Researcher: The site on this gammaproteobacterial GIY-YIG domain-containing protein mixes aromatic rings, positive charges and exposed loop backbone. How does a helical minibinder cover the greasy parts while satisfying the polar ones?

The target is: MTEFTVVDISWSDRIKIHYDPDQQVHGLPEADGFQRTGFYCLYGRHPVYGPDVLLYIGETKMSATGRSFRARLGEHLKGRFWYHANLSVSLGTLEEGQQLTAQAIRAVESVLIAAHKPALNCRHIDCAMPGAEQYLIRNWEFPGALQHECSGYYWR

The starting binder is: DEQLEDLAESFQFFLRALGHRLRNDDDIDLDDELARVLYQYFSSILRAASGDEAAEVLARIFGDVSDRVWDELARLFRDHPQLRPYLSEFRRAR

A model of the two together, with the target as the first chain:
Amino acid sequence: MTEFTVVDISWSDRIKIHYDPDQQVHGLPEADGFQRTGFYCLYGRHPVYGPDVLLYIGETKMSATGRSFRARLGEHLKGRFWYHANLSVSLGTLEEGQQLTAQAIRAVESVLIAAHKPALNCRHIDCAMPGAEQYLIRNWEFPGALQHECSGYYWR
Amino acid sequence: DEQLEDLAESFQFFLRALGHRLRNDDDIDLDDELARVLYQYFSSILRAASGDEAAEVLARIFGDVSDRVWDELARLFRDHPQLRPYLSEFRRAR
């Protein structure tokens, strides 16, 4: 009998990322949700695929030391996404009471990447990481471009 | 059309951001990434428009590009063979 672990993620509505034209930098708005940790989906303009494309799926290293969305996305906006126009983000948080190891968090992230193939992710685009086959991910609230349900077993 | 105008605006955003980065950093260690982005923009514009329309759009996009940004783009074209098919359009855009 094959058993799997259900992971429920609730996604925020899209939050526009501010662009300061005078300083030419992206900045996160003052929203309460950025103090939390979890998964995130970045959307923006892609030179081939057009506007409002799912560009990147990541996680905030929700290990015991934890990093907020604000800290992690701030790094990305300076390092990797500095030249992308019209950025927005959806923040995904685990259902209350769910506890995942650091390995499980990376596995879940890899399933989300494999299932949706965001335009700018480089790893796990073909298959999820080893050990991810045990997870069934369900995406709630405002999943945007995400499927309602993603199977790690399918993307092994 | 609206797709071409949106693409042109996005490309201009990229070029302005590059100019800002160059003023604050001497070299950019993202050569392969920047060349890929240039390839994607040129191929997308030449797919969405042709002939004189594409040349006119590219001329508008590069119209207020600084000499420093232009020189960096020229270096990318020189160093990255995937950009060679677009070299004549690039040279004519300024």

Modeller: All structures and outcomes here are computed predictions, untested by experiment. Initially, the binder's first two helices meet the target around Arg45 to Val48 and Trp82 to Ala85. Each design modifies the incumbent, the best so far.

Researcher: Is binder Asp6 to Asn predicted to bind better?

Modeller: No, comparably, so the incumbent stays. In helix 1, Asp6 forms a salt bridge with target Arg45. Asn hydrogen-bonds to that arginine and the backbone of His46 and Pro47, while binder Glu9 picks up a salt bridge to Arg45. Binder Ser44 and Gln40 lose contacts, so gains and losses may cancel.

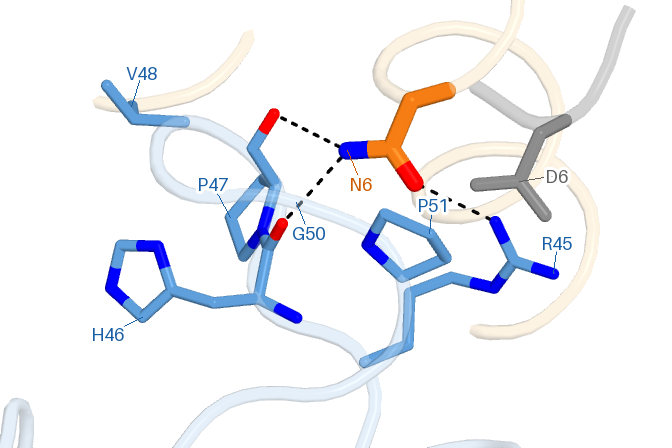
Asp6 to Asn near target Arg45, His46 and Pro47, with the old side chain gray, the new orange and target residues blue. Only one of the repeated predictions is pictured each time, with dashes for its possible hydrogen bonds; some don't hold up in repeat predictions, and the text doesn't count them.

Researcher: Where does Phe13 to Tyr with Arg16 to Gln stand against the incumbent?

Modeller: Far behind, with no reliable binding mode predicted. In helix 1, Phe13 nestles among target Tyr19, His26, Tyr83, His84 and Ala85, and Arg16 has a backbone hydrogen bond with target Gln24. An added hydroxyl might crowd that pocket, but either substitution could be responsible.

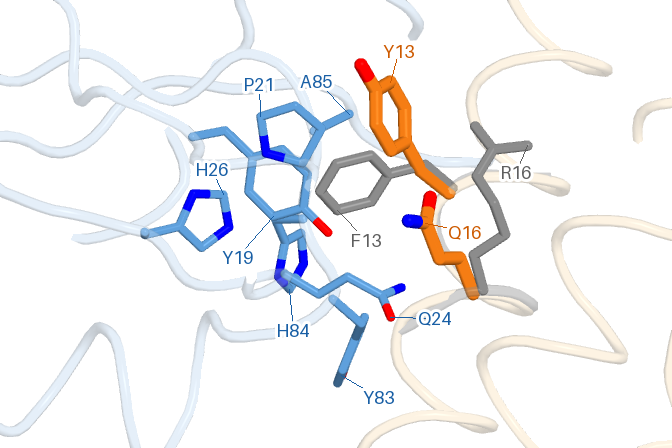
Phe13 to Tyr and Arg16 to Gln, overlaid on the earlier pose near target Tyr19, Gln24 and Tyr83.

Researcher: Would you expect Tyr41 to Val to help engagement?

Modeller: No, it should hinder it greatly. Tyr41, in helix 2, rests against target Pro47, and with Val the model cannot place the binder confidently. Aromatic rings pack well on proline, and valine is probably too short to substitute.

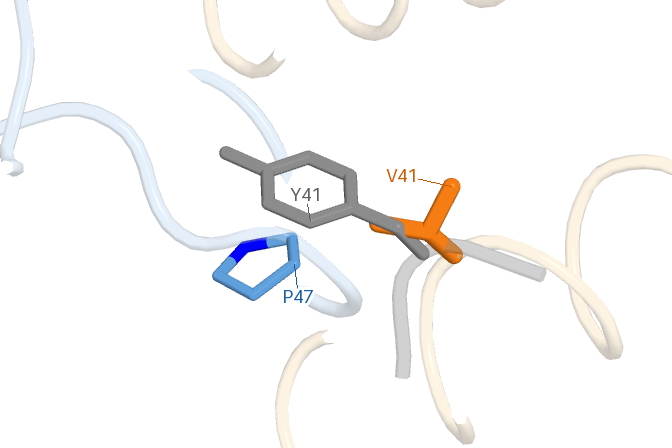
Tyr41 to Val, overlaid on the earlier pose beside target Pro47.

Researcher: What is the predicted binding outcome of Leu30 to Gln?

Modeller: An improvement, giving a new incumbent. From a binder loop, Leu30 only grazes target Trp82. Gln lies against it and adds a hydrogen bond, suggesting that this edge of the aromatic patch suits a polar partner.

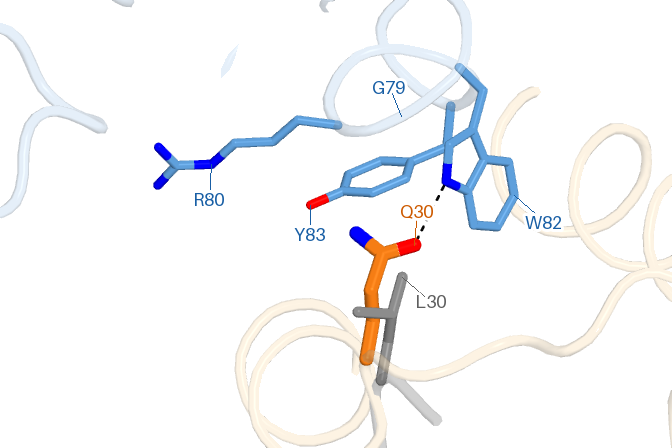
Leu30 to Gln near target Arg80, Trp82 and Tyr83.

Researcher: Would His20 to Gly with Val37 to Thr hurt binding?

Modeller: No, the pair is predicted to help, and both carry forward. Helix 1 gives up His20's hydrogen bonds to target Gln24 and the Gln23 backbone. In helix 2, Thr37 contacts target Tyr83 as Val did. Binder Gln30 gains a hydrogen bond to the target's Arg80 backbone, which may contribute, but neither substitution can be credited alone.

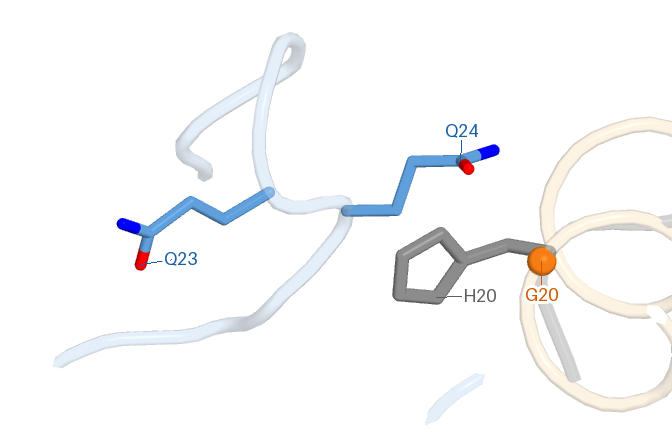
His20 to Gly beside target Gln23 and Gln24.

Researcher: Is Phe13 to Asp with Gln40 to Glu a poorer binder than the incumbent?

Modeller: Yes, far poorer in prediction, with no dependable placement. Asp puts a small charged group where a ring filled the aromatic pocket. Glu adds charge in helix 2, where Gln40 leans on nonpolar target Pro47 and Val48. Either could be costly to bury.

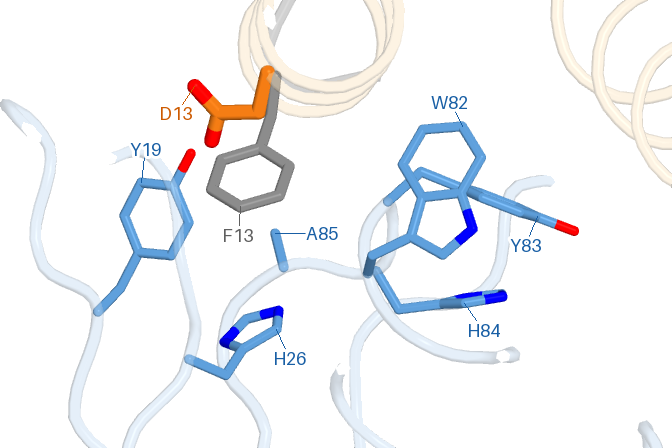
Phe13 to Asp, overlaid on the earlier pose near target Tyr19, Tyr83 and His84.

Researcher: Is Arg21 to Tyr with Gln40 to Arg predicted to bind better?

Modeller: No, far worse, and its position on the target is uncertain. Arg21, in helix 1, lies along target Trp82 and hydrogen-bonds to the Lys78 backbone, a combination Tyr may be unable to reproduce. Arg40 again brings charge toward Pro47 and Val48. Their effects cannot be separated.

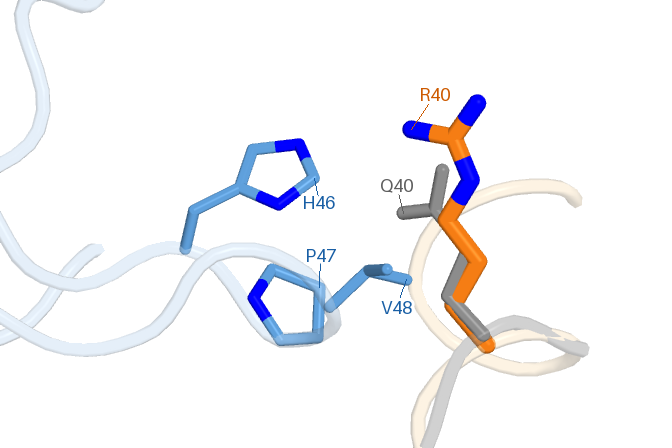
Gln40 to Arg near target His46, Pro47 and Val48.

Researcher: Where does Phe13 to Tyr with Ala17 to Ser stand?

Modeller: Far behind the incumbent, without a convincing predicted complex. Ala17, a turn beyond Phe13, tucks against target Trp82 and Tyr83, so both substitutions add hydroxyls to a hydrophobic contact. Every design replacing Phe13 has fallen sharply, which implicates it, though each carried another substitution.

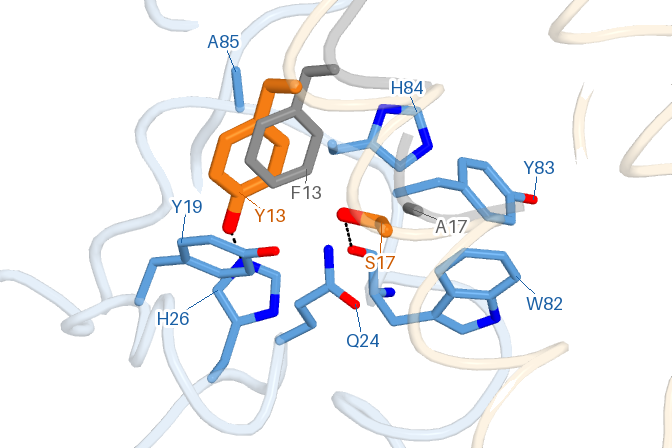
Phe13 to Tyr and Ala17 to Ser near target Tyr19, Trp82 and Tyr83.

Researcher: Would you expect Leu18 to Thr to help?

Modeller: No, it should hinder binding severely, and no trustworthy pose emerges. Leu18 only brushes target Trp82, so its interface contact doesn't explain this. Perhaps polar, beta-branched Thr unsettles helix 1 or the binder's core.

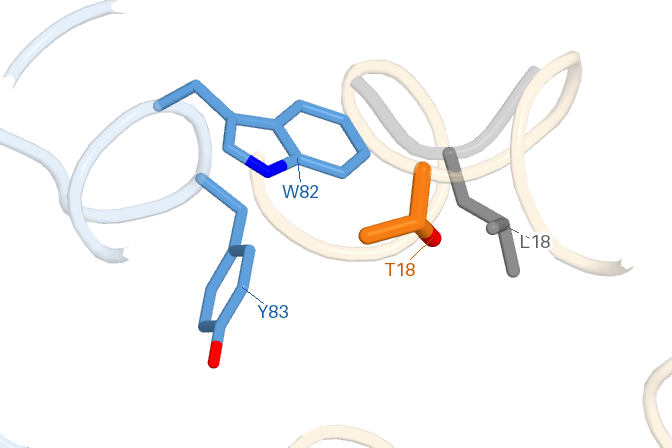
Leu18 to Thr near target Trp82 and Tyr83.

Researcher: What is the predicted outcome of Ser10 to Gly?

Modeller: An improvement, and it joins the incumbent. Ser10, in helix 1, presses against target Arg45, whereas Gly hardly meets it. Binder Glu9 now forms a salt bridge with Arg45, and Leu7 contacts target Pro47. Removing the side chain may let the helix settle more favorably.

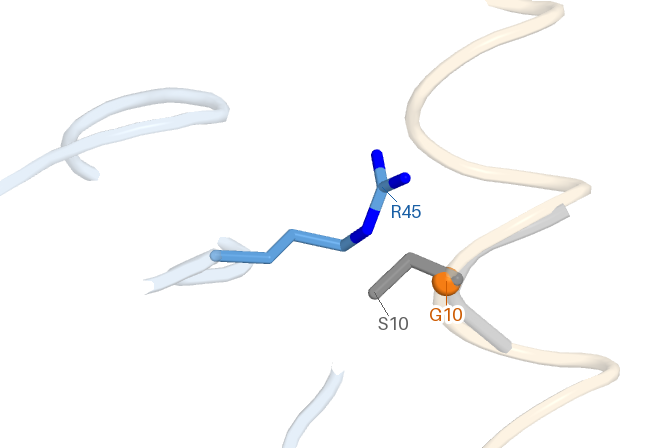
Ser10 to Gly beside target Arg45.

Researcher: Would Gln3 to Arg with Gly51 to Glu hurt binding?

Modeller: No, it should help, and both are kept. Gln3, early in helix 1, has no lasting target contact, but Arg reaches the backbone of target Pro47 and Val48, whose carbonyls suit its hydrogen-bond donors. Position 51, in helix 3, stays off the interface. Arg3 is the likelier contributor, though it isn't isolated.

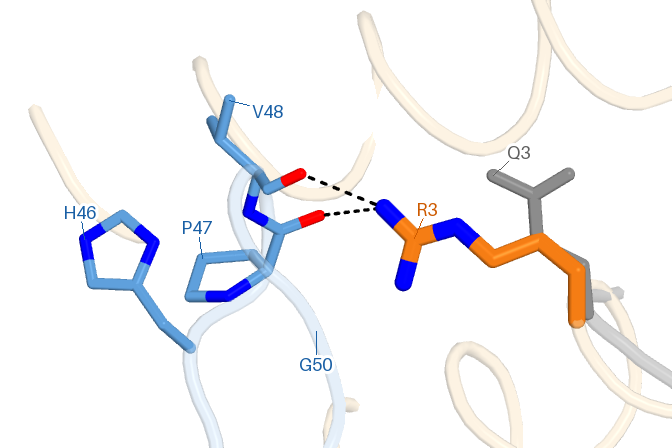
Gln3 to Arg near target Pro47 and Val48.

Researcher: Is Leu34 to Met with Trp70 to Phe a poorer binder?

Modeller: Yes, predicted to be much poorer. Leu34, in helix 2, touches target Trp82 and Tyr83, while Met retains only Tyr83. Binder Gln30 also loses its hydrogen bonds to Arg80 and Trp82. Position 70, in helix 4, makes no stable target contact either way, though shrinking it could disturb the fold.

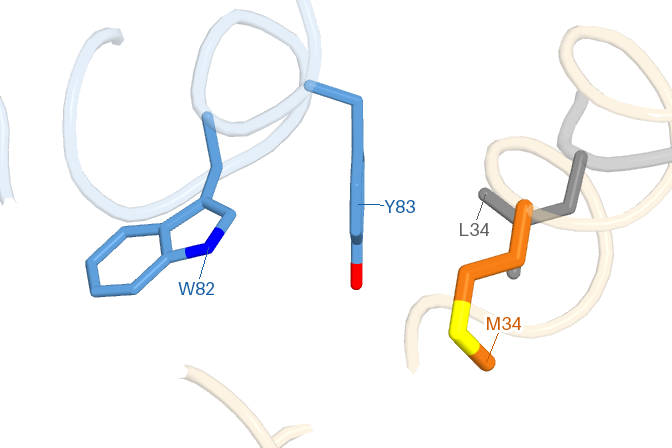
Leu34 to Met beside target Trp82 and Tyr83.

Researcher: Is Arg21 to Lys with Leu34 to Met predicted to bind better?

Modeller: No, far worse. Lys preserves Arg21's contacts with target Lys78 and Trp82 and adds Tyr83, while binder Ala17 trades packing on Trp82 for a backbone hydrogen bond. Again Met34 misses Trp82 and Gln30's hydrogen bonds vanish. That repetition points to Met34, without clearing Lys21.

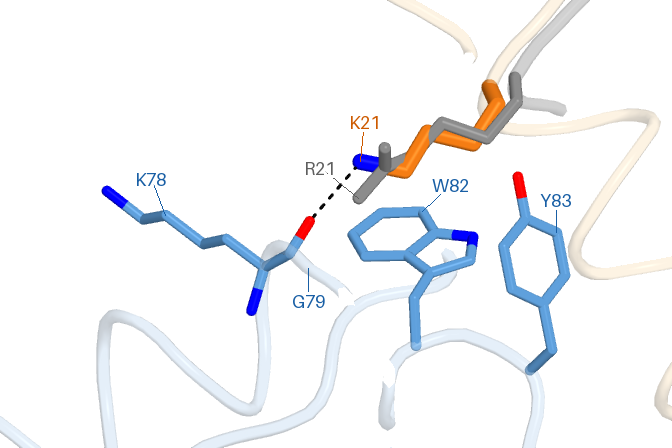
Arg21 to Lys near target Lys78, Trp82 and Tyr83.

Researcher: Where does Glu5 to Arg with Phe14 to Met stand?

Modeller: Level with the incumbent in predicted binding, so neither is adopted. Both lie in helix 1, where position 5 stays clear of the target. Met14 packs against target Tyr83 as Phe did, and binder Leu18 gains contact with Trp82. Hydrophobic bulk apparently suffices at 14.

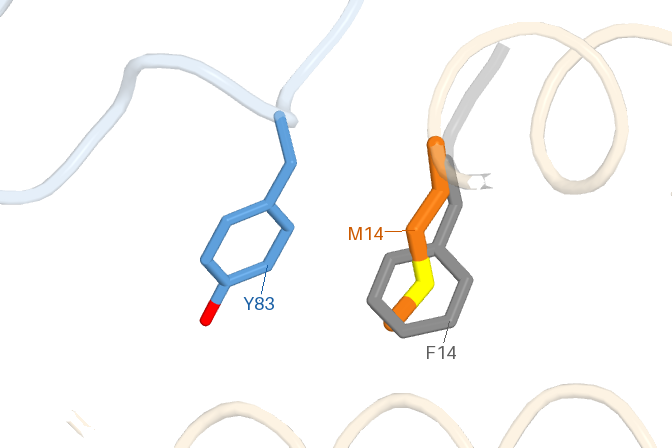
Phe14 to Met beside target Tyr83.

Researcher: Would you expect Asp6 to Met to help?

Modeller: No, it should hinder engagement. Met keeps the contact with target Pro51, but a backbone hydrogen bond replaces the Arg45 salt bridge, and binder Arg3 loses its hold on Pro47 and Val48. Since Asn was tolerated earlier, polarity here may matter more than charge.

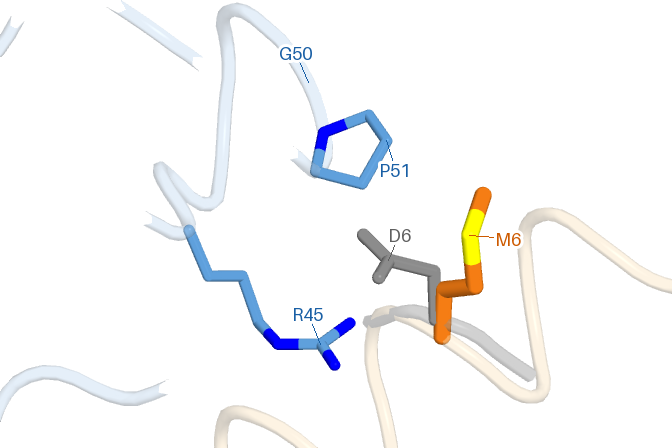
Asp6 to Met near target Arg45 and Pro51.

Researcher: Which design is best overall?

Modeller: The one combining Gln3 to Arg, Ser10 to Gly, His20 to Gly, Leu30 to Gln, Val37 to Thr and Gly51 to Glu. It is predicted to bind far better than the start, with a confidently modelled interface.

Its sequence is: DERLEDLAEGFQFFLRALGGRLRNDDDIDQDDELARTLYQYFSSILRAASEDEAAEVLARIFGDVSDRVWDELARLFRDHPQLRPYLSEFRRAR

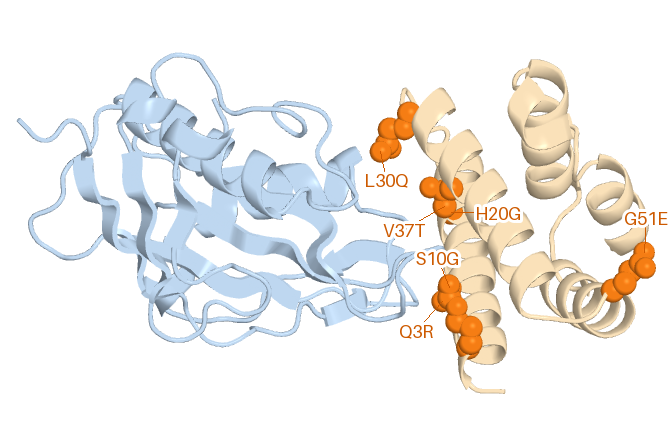
The final complex, with the target pale blue, the binder pale orange and side chains differing from the start as orange spheres.

Researcher: What does this target want from a binder?

Modeller: Around target Trp82 and Tyr83, the predictions favor close nonpolar packing from binder Phe13, Ala17 and Leu34, with a hydrophobic residue at 14. Gln30 and Arg21 add hydrogen bonds at the rim. Around target Arg45 and Pro47, they favor a ring at binder 41, a polar partner at 6, an acid at 9, Gly at 10 and a long hydrogen-bond donor at 3.

They argue against Met at 6, Thr at 18 and Val at 41. Less certainly, because the substitutions came in pairs, they discourage Met at 34, polar groups at 13 or 17, replacing Arg21, and charge at 40.